Researcher: How does a binder grip a surface that mixes greasy side chains, charged groups and exposed backbone, each needing a different partner? That is the problem this site on a coil containing protein from a Pseudomonadota bacterium poses for a nanobody.

The target sequence is: MKYLKIDKCEAFNRRVSELAQARSMEPPREQNTLDLLEVMVNGMPQGGFDPATMKKRLRLMDVIEQARTNGMADQVGFEDADFEELKACAKSAKWVMLSADIVALTDEIEAGGSGS

The starting nanobody is: QVQLQESGGGTVQPGGSLKLSCSAAPELFSRLQSMGWFRQAPGQEREFVAGIQLYNGDTYYADSVKGRFTISRDNAMNAVYLQMNSVKAEDTAVYYCAASRGGGGGFFEEDYDYWGQGTQVTVSS

Predicted complex (target, then binder):
Amino acid sequence: MKYLKIDKCEAFNRRVSELAQARSMEPPREQNTLDLLEVMVNGMPQGGFDPATMKKRLRLMDVIEQARTNGMADQVGFEDADFEELKACAKSAKWVMLSADIVALTDEIEAGGSGS
Amino acid sequence: QVQLQESGGGTVQPGGSLKLSCSAAPELFSRLQSMGWFRQAPGQEREFVAGIQLYNGDTYYADSVKGRFTISRDNAMNAVYLQMNSVKAEDTAVYYCAASRGGGGGFFEEDYDYWGQGTQVTVSS
């Protein structure tokens, strides 16, 4: 099992809030680690999804959803094989927002998270 | 090469309802992270109306339409919809569908890569 901490993405949320304020707009709901993970997992691989990749991505989404449903979870755990697919997701993800939280999460995933 | 196509615009009475549709080319839709609706009245800047994250269904709305408009998705039809209820004269505008492939966005106009050509909605008595 590999674990990632569920944190508030304070730098991400502050940047969105600053941009919204500059445009006199109310910011969207605050994002956390699970929201960034969902973005990574739903990123399009080069050339599209094959069925094996799609199956792995759907298992990752199930894990994220269960962690989200547990409103008190402070971490999310992945089986080792699923974490390898998460590494592939993080490497290929494209972002429209510059954020230290995205970089830190990407680095944590590439380092293998925490745990056994 | 039409990437996004709006439909369903027209004339509606104040207090009435109208449903807008936006379909994406199948190969584009599979790559999208978010879709949204913007509108522009004559002489005004384009403004955000509603957005949806396609992977989880999360929705968000401008304060001016919250409670009256509903955005929804239909993955089988590669489409999103905007249900407009209790329409007001101030809702008169050209409505644009927009889509983004990039993550962490969909909140601001510059987050969107793809835009439809727009559909006119006119609220008149």

Modeller: All structures and outcomes here are computed predictions, not measurements, and real binding may differ. Numbering runs sequentially along each chain and follows no antibody scheme.

Researcher: The first round makes Gly103Val in the binder's CDR3 loop. What happens?

Modeller: It is expected to hurt. Gly103 forms backbone hydrogen bonds with the main chain of target Lys94 and Val96, and with valine the binder has no reliable placement. A branched side chain may obstruct that close approach. The starting design remains the current lead.

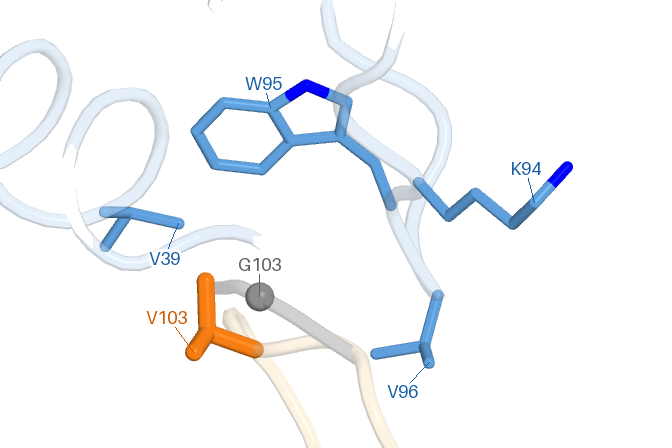
Gly103Val beside target Val39, Lys94, Trp95 and Val96, with the old residue gray, the new one orange and the target blue. Only one of the repeated predictions is pictured each time, with dashes for its possible hydrogen bonds; the text counts only contacts that most of the models share.

Researcher: What about Gly103Asn with Phe108Ile, also in CDR3?

Modeller: The pair ranks lower. The lead has the Gly103 backbone bonds and rests Phe108 against target Leu19, Ala20, Arg23 and Met25, whereas this variant's position is uncertain. Either mutation could be responsible.

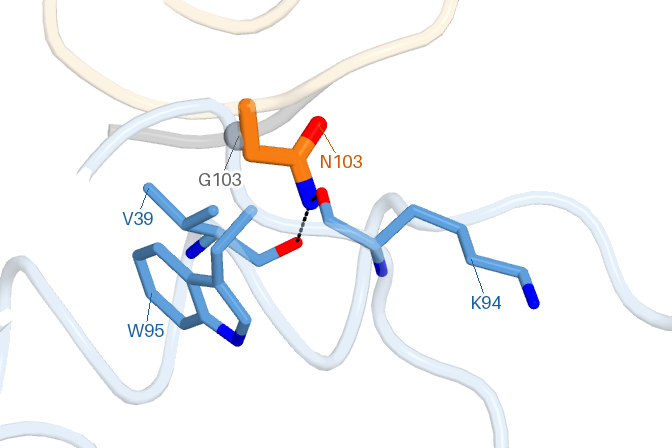
Gly103Asn with target Val39, Lys94 and Trp95.

Researcher: And Arg31Ser in CDR1, together with Phe108Glu?

Modeller: That is a predicted gain, and both are carried forward. Ser31 touches target Met44, as arginine did. Glu108 trades the ring's packing for a salt bridge to target Arg23, while binder Glu110 loses its own bridge to that residue. Binder Asp63 also gains packing and a backbone hydrogen bond with target Ser24. The new charge pairing may suit this spot, but neither mutation can be credited alone.

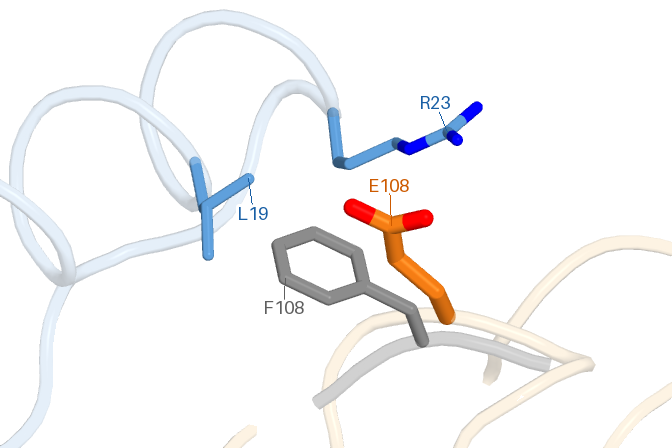
Phe108Glu near target Leu19 and Arg23, with the old binder laid onto the new pose.

Researcher: How does Gln33Leu in CDR1 fare?

Modeller: It is favored by the calculation and joins the current lead. Glutamine's hydrogen bond to the backbone of target Val39 gives way to leucine lying against target Asn42, and binder Asp58 gains packing with target Arg29. Leucine may fill the space without the cost of stripping water from an amide.

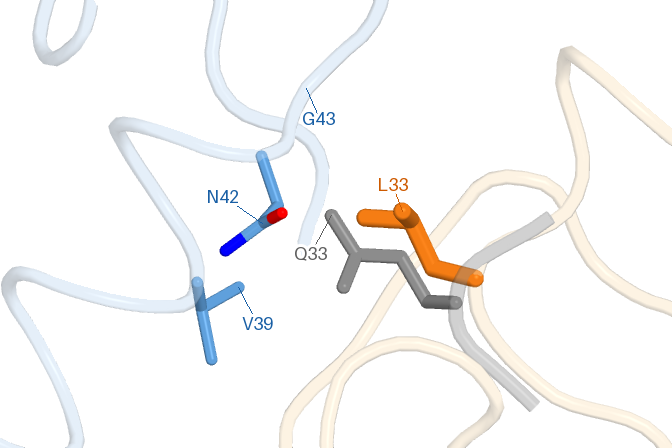
Gln33Leu beside target Val39, Asn42 and Gly43.

Researcher: What does Asp58Ser do in CDR2?

Modeller: It brings a large predicted loss. Asp58 lies against target Arg29 and forms a salt bridge with it, while the serine variant has no dependable binding geometry. A short, neutral side chain probably cannot replace that attraction.

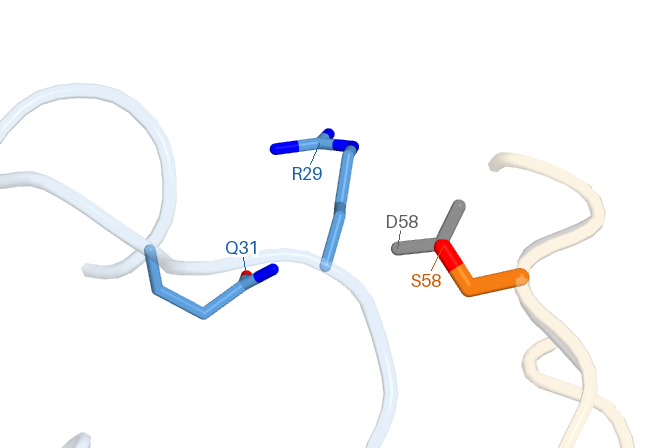
Asp58Ser with target Arg29 and Gln31.

Researcher: And Tyr60Lys, in the same loop?

Modeller: That is strongly disfavored. Tyr60 rests on target Pro28, and with lysine the complex becomes uncertain. Aromatic rings make good partners for proline, and a flexible, charged chain is likely a poor substitute.

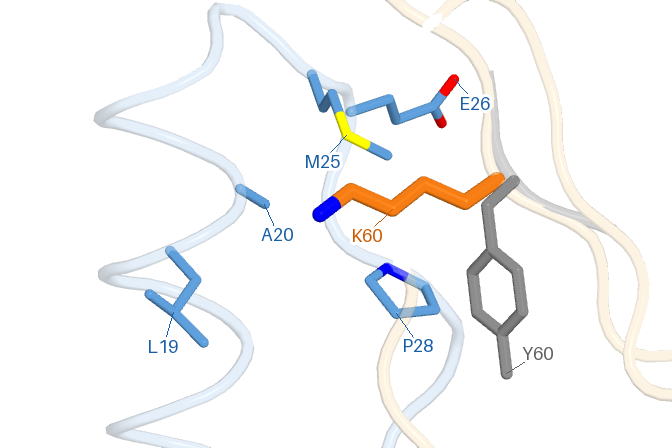
Tyr60Lys laid onto the earlier design's pose, near target Met25, Glu26 and Pro28.

Researcher: The next round combines Asn56Arg in CDR2 with Ser100Thr in CDR3. What is the result?

Modeller: It is predicted to be neutral, so neither is kept. Asn56 only grazes target Arg29 and Glu38. Arginine forms salt bridges with target Glu38 and Glu65 but also approaches the positive Arg29 and Arg68, so attraction and repulsion may cancel. Position 100 stays at the fringe of target Val96, and binder Tyr61 loses a backbone hydrogen bond with target Glu26.

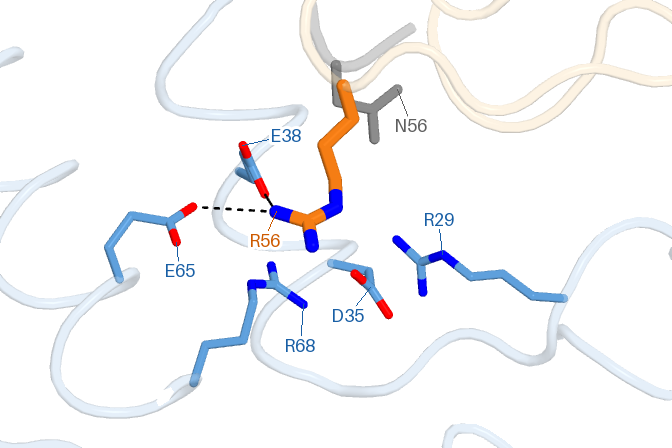
Asn56Arg among target Arg29, Glu38, Glu65 and Arg68.

Researcher: What about Gly105Asp in CDR3?

Modeller: It ranks far lower. Gly105 just brushes target Val96, and the aspartate variant cannot be placed with confidence. The nearby surface is largely hydrophobic, so burying a carboxylate there would probably be costly.

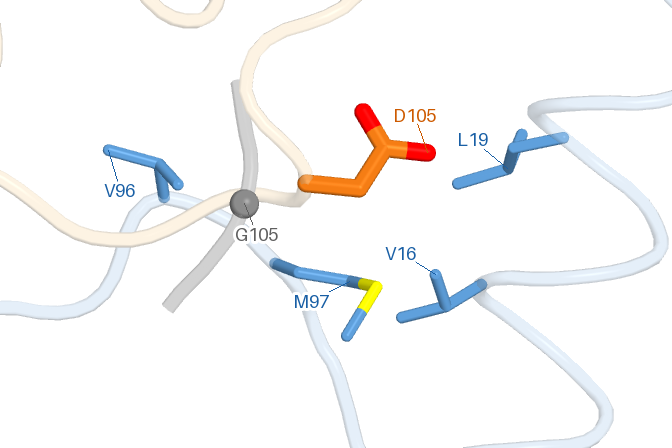
Gly105Asp laid onto the earlier design's pose, near target Val16, Leu19, Val96 and Met97.

Researcher: And Gly103Asp with Glu108Gln?

Modeller: Together they are predicted to be strongly deleterious. No trustworthy arrangement emerges to replace the lead's. Aspartate may disturb the backbone pairing with target Lys94 and Val96, and glutamine lacks the charge for a salt bridge to target Arg23, but their effects cannot be separated.

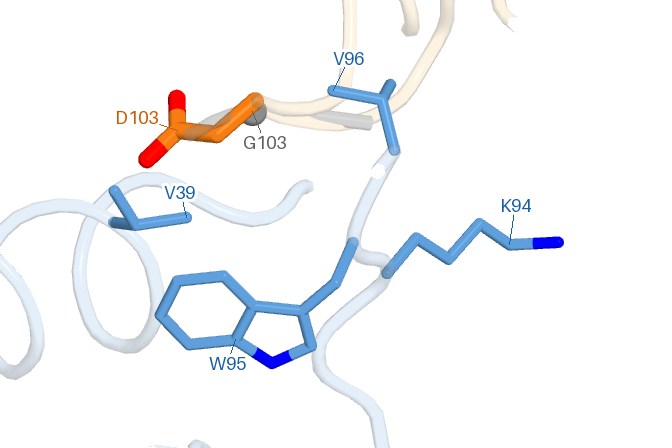
Gly103Asp laid onto the earlier design's pose, beside target Val39, Lys94, Trp95 and Val96.

Researcher: How does Gly102Trp in CDR3 compare with the current lead?

Modeller: It is expected to hurt badly. Gly102 makes only glancing contact with target Lys94 and Val96, and with tryptophan the binder's placement is unresolved. The bulky ring system may crowd the loop beside the Gly103 backbone bonds.

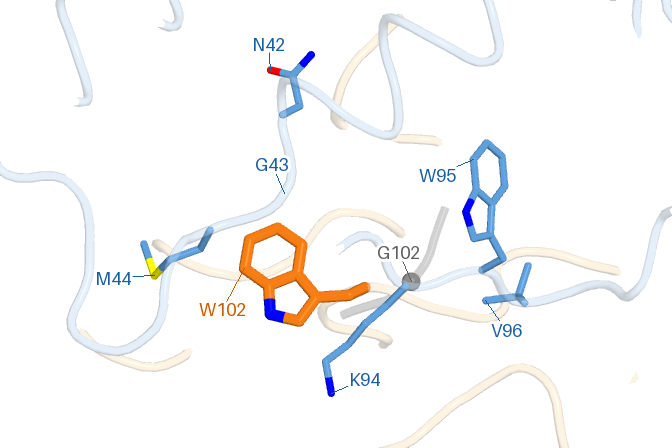
Gly102Trp laid onto the earlier design's pose, near target Asn42, Met44, Lys94 and Val96.

Researcher: What happens with Gly105Phe?

Modeller: It gives a large predicted gain and becomes the current lead. Where glycine hardly reached target Val96, the ring lies against target Phe12, Val16, Pro28 and Gln31. Binder Phe107 also gains contact with target Ala20 and a backbone hydrogen bond to Arg23. Binder Asp58 loses its packing with target Arg29, and binder Tyr61 and Asp63 lose backbone bonds with target Glu26 and Ser24. Covering a mostly hydrophobic patch seems to outweigh those losses, which also fits the result for aspartate here.

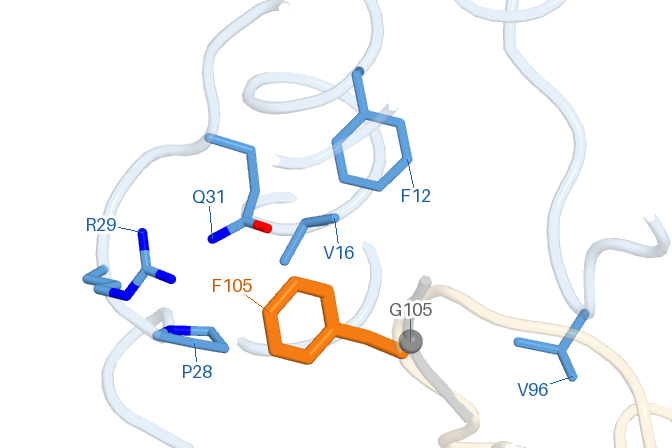
Gly105Phe with target Phe12, Val16, Pro28 and Gln31.

Researcher: And Phe107Ser, further along CDR3?

Modeller: The calculation strongly disfavors it. Phe107 spreads across target Val16, Leu19, Ala20, Arg23, Met25 and Pro28. Serine offers only a hydrogen bond to Arg23 and contact with Met25, and the binder shifts. Binder Arg101 no longer sits near the like charge of target Lys94, but that apparently cannot repay the lost nonpolar contact.

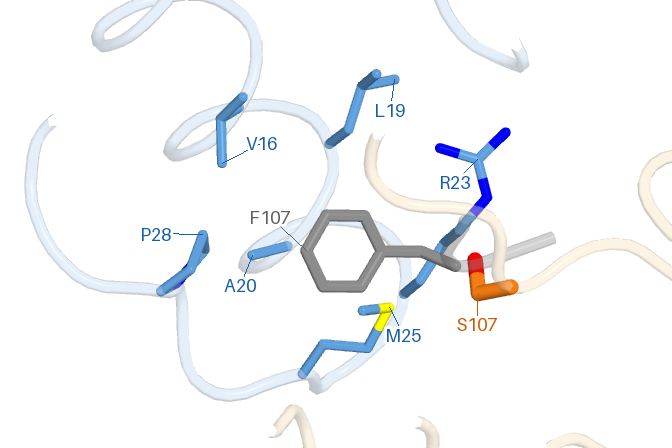
Phe107Ser among target Val16, Leu19, Ala20, Arg23, Met25 and Pro28.

Researcher: What does Gly102Gln do?

Modeller: It ranks about level, and the lead is unchanged. Glutamine turns faint contact with target Lys94, Trp95 and Val96 into proper packing. Binder Tyr60, Asp63 and Asp111 gain contacts with target Met25, Ser24 and Val96, respectively, and binder Arg101 is no longer close to Lys94. The contacts do not explain why no benefit follows.

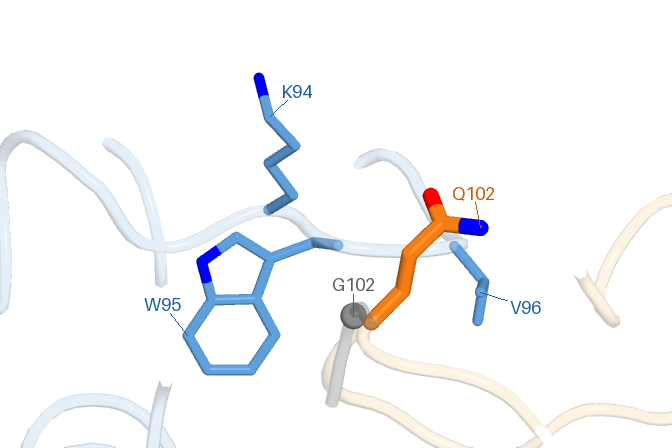
Gly102Gln beside target Lys94, Trp95 and Val96.

Researcher: What about Gly103Ile together with Gly104Tyr?

Modeller: That is a large predicted loss. In the lead, Gly103 pairs with the target backbone and Gly104 skims target Phe12, Val39 and Trp95 through Met97. The variant has no convincing fit. This stretch may lack room for large side chains or need glycine's flexibility, though the round isolates neither mutation.

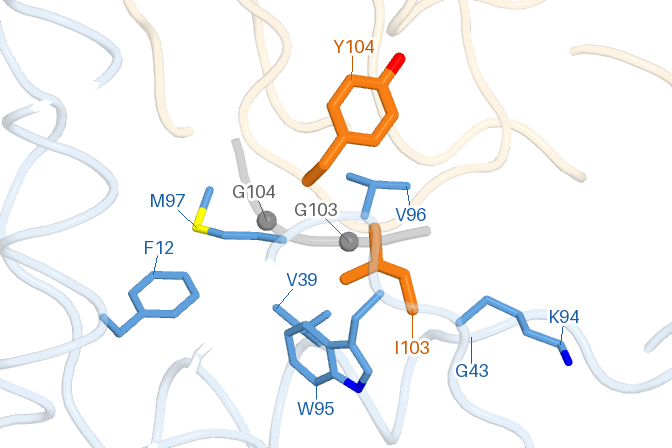
Gly103Ile and Gly104Tyr near target Phe12, Val39 and Lys94 through Met97.

Researcher: And Gly102Ala?

Modeller: It is expected to make little difference and is not kept. Alanine makes firmer contact than glycine with target Lys94 and Trp95, and binder Asp63, Arg101 and Asp111 change as they do with glutamine. Position 102 appears to tolerate small or flexible side chains without profiting from them, while tryptophan may be too bulky.

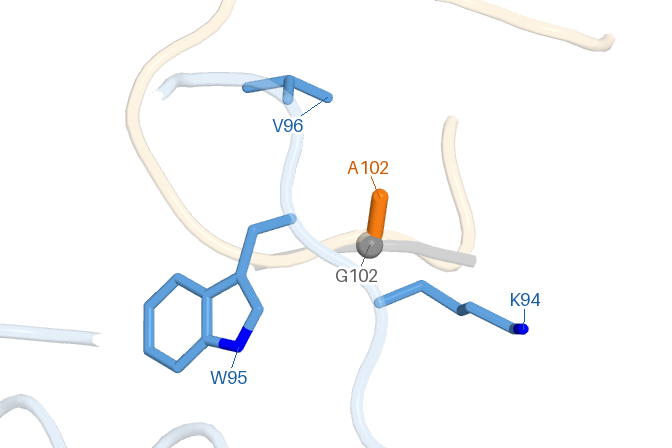
Gly102Ala with target Lys94, Trp95 and Val96.

Researcher: How does Phe107Met fare?

Modeller: The prediction is neutral, so phenylalanine stays. Methionine gives up packing with target Val16 and Arg23 but still covers Leu19, Ala20, Met25 and Pro28 and keeps the backbone hydrogen bond to Arg23. Binder Asp63 regains its backbone bond with target Ser24. A sizeable nonpolar side chain seems sufficient, even without a ring.

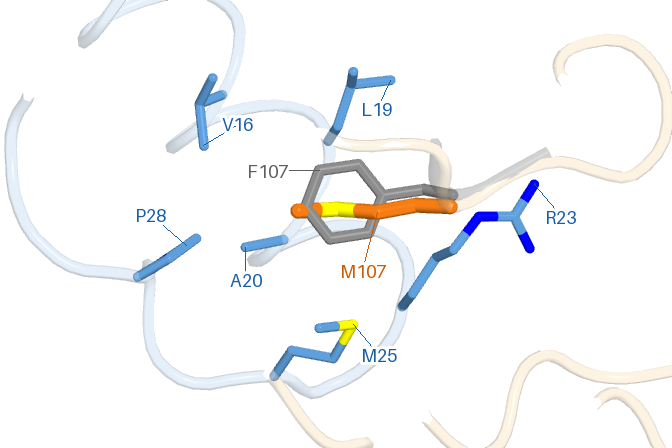
Phe107Met among target Val16, Leu19, Ala20, Arg23, Met25 and Pro28.

Researcher: And Phe107Asp?

Modeller: It ranks far below the current lead. Phenylalanine's broad contact with the target is replaced by an uncertain complex. Although target Arg23 is nearby, a short, charged side chain probably cannot cover this greasy surface, in keeping with the serine and methionine results.

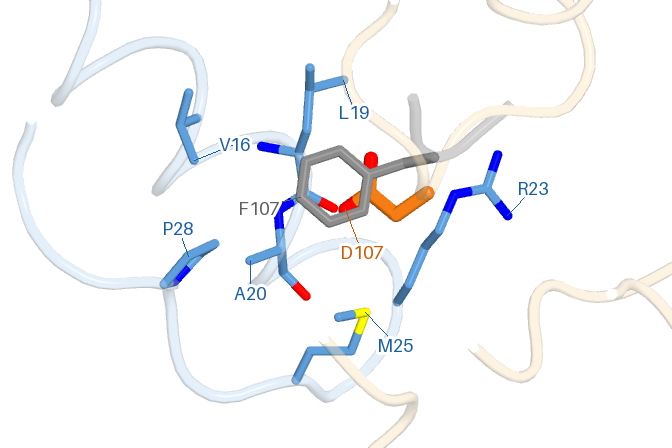
Phe107Asp laid onto the earlier design's pose, near target Leu19, Ala20, Arg23 and Met25.

Researcher: Which design ranks highest overall?

Modeller: The one carrying Arg31Ser, Gln33Leu, Gly105Phe and Phe108Glu. It ranks far above the start, and its interface is predicted with confidence.

Its sequence is: QVQLQESGGGTVQPGGSLKLSCSAAPELFSSLLSMGWFRQAPGQEREFVAGIQLYNGDTYYADSVKGRFTISRDNAMNAVYLQMNSVKAEDTAVYYCAASRGGGFGFEEEDYDYWGQGTQVTVSS

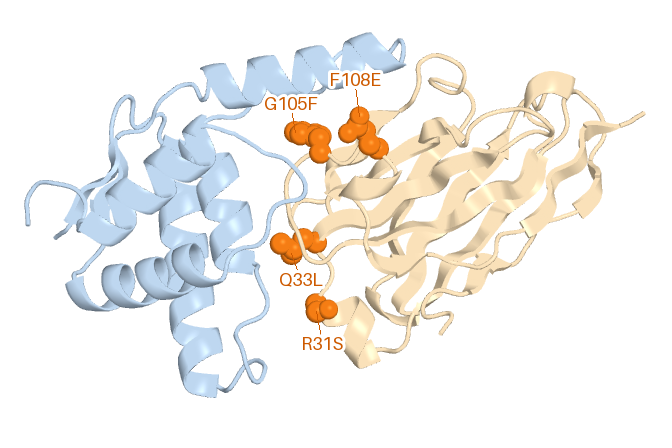
The final complex, with the target pale blue, the binder pale orange and side chains that differ from the start as orange spheres.

Researcher: So what does this target want from a binder?

Modeller: The predictions favor a CDR3 that covers the target's hydrophobic surface, with phenylalanine at 105 against Phe12, Val16 and Pro28, and phenylalanine or methionine at 107 over Leu19, Ala20 and Met25. They also favor glycine at 103, paired with the backbone of target Lys94 and Val96. Every variant replacing it ranks lower, although only valine appears alone.

Around that core, they favor Asp58 opposite target Arg29, Tyr60 against target Pro28 and Leu33 beside target Asn42. Glu108 opposite target Arg23 and Ser31 by target Met44 are supported only as a pair. Binder Phe48, Tyr55, Asp63 and Lys66 also make modelled contacts, but no round tests them.

The changes to avoid are aspartate at 105, small polar or acidic residues at 107, tryptophan at 102, and removal of the charge at 58 or the ring at 60. Extra contacts alone, as at 102, need not improve predicted binding.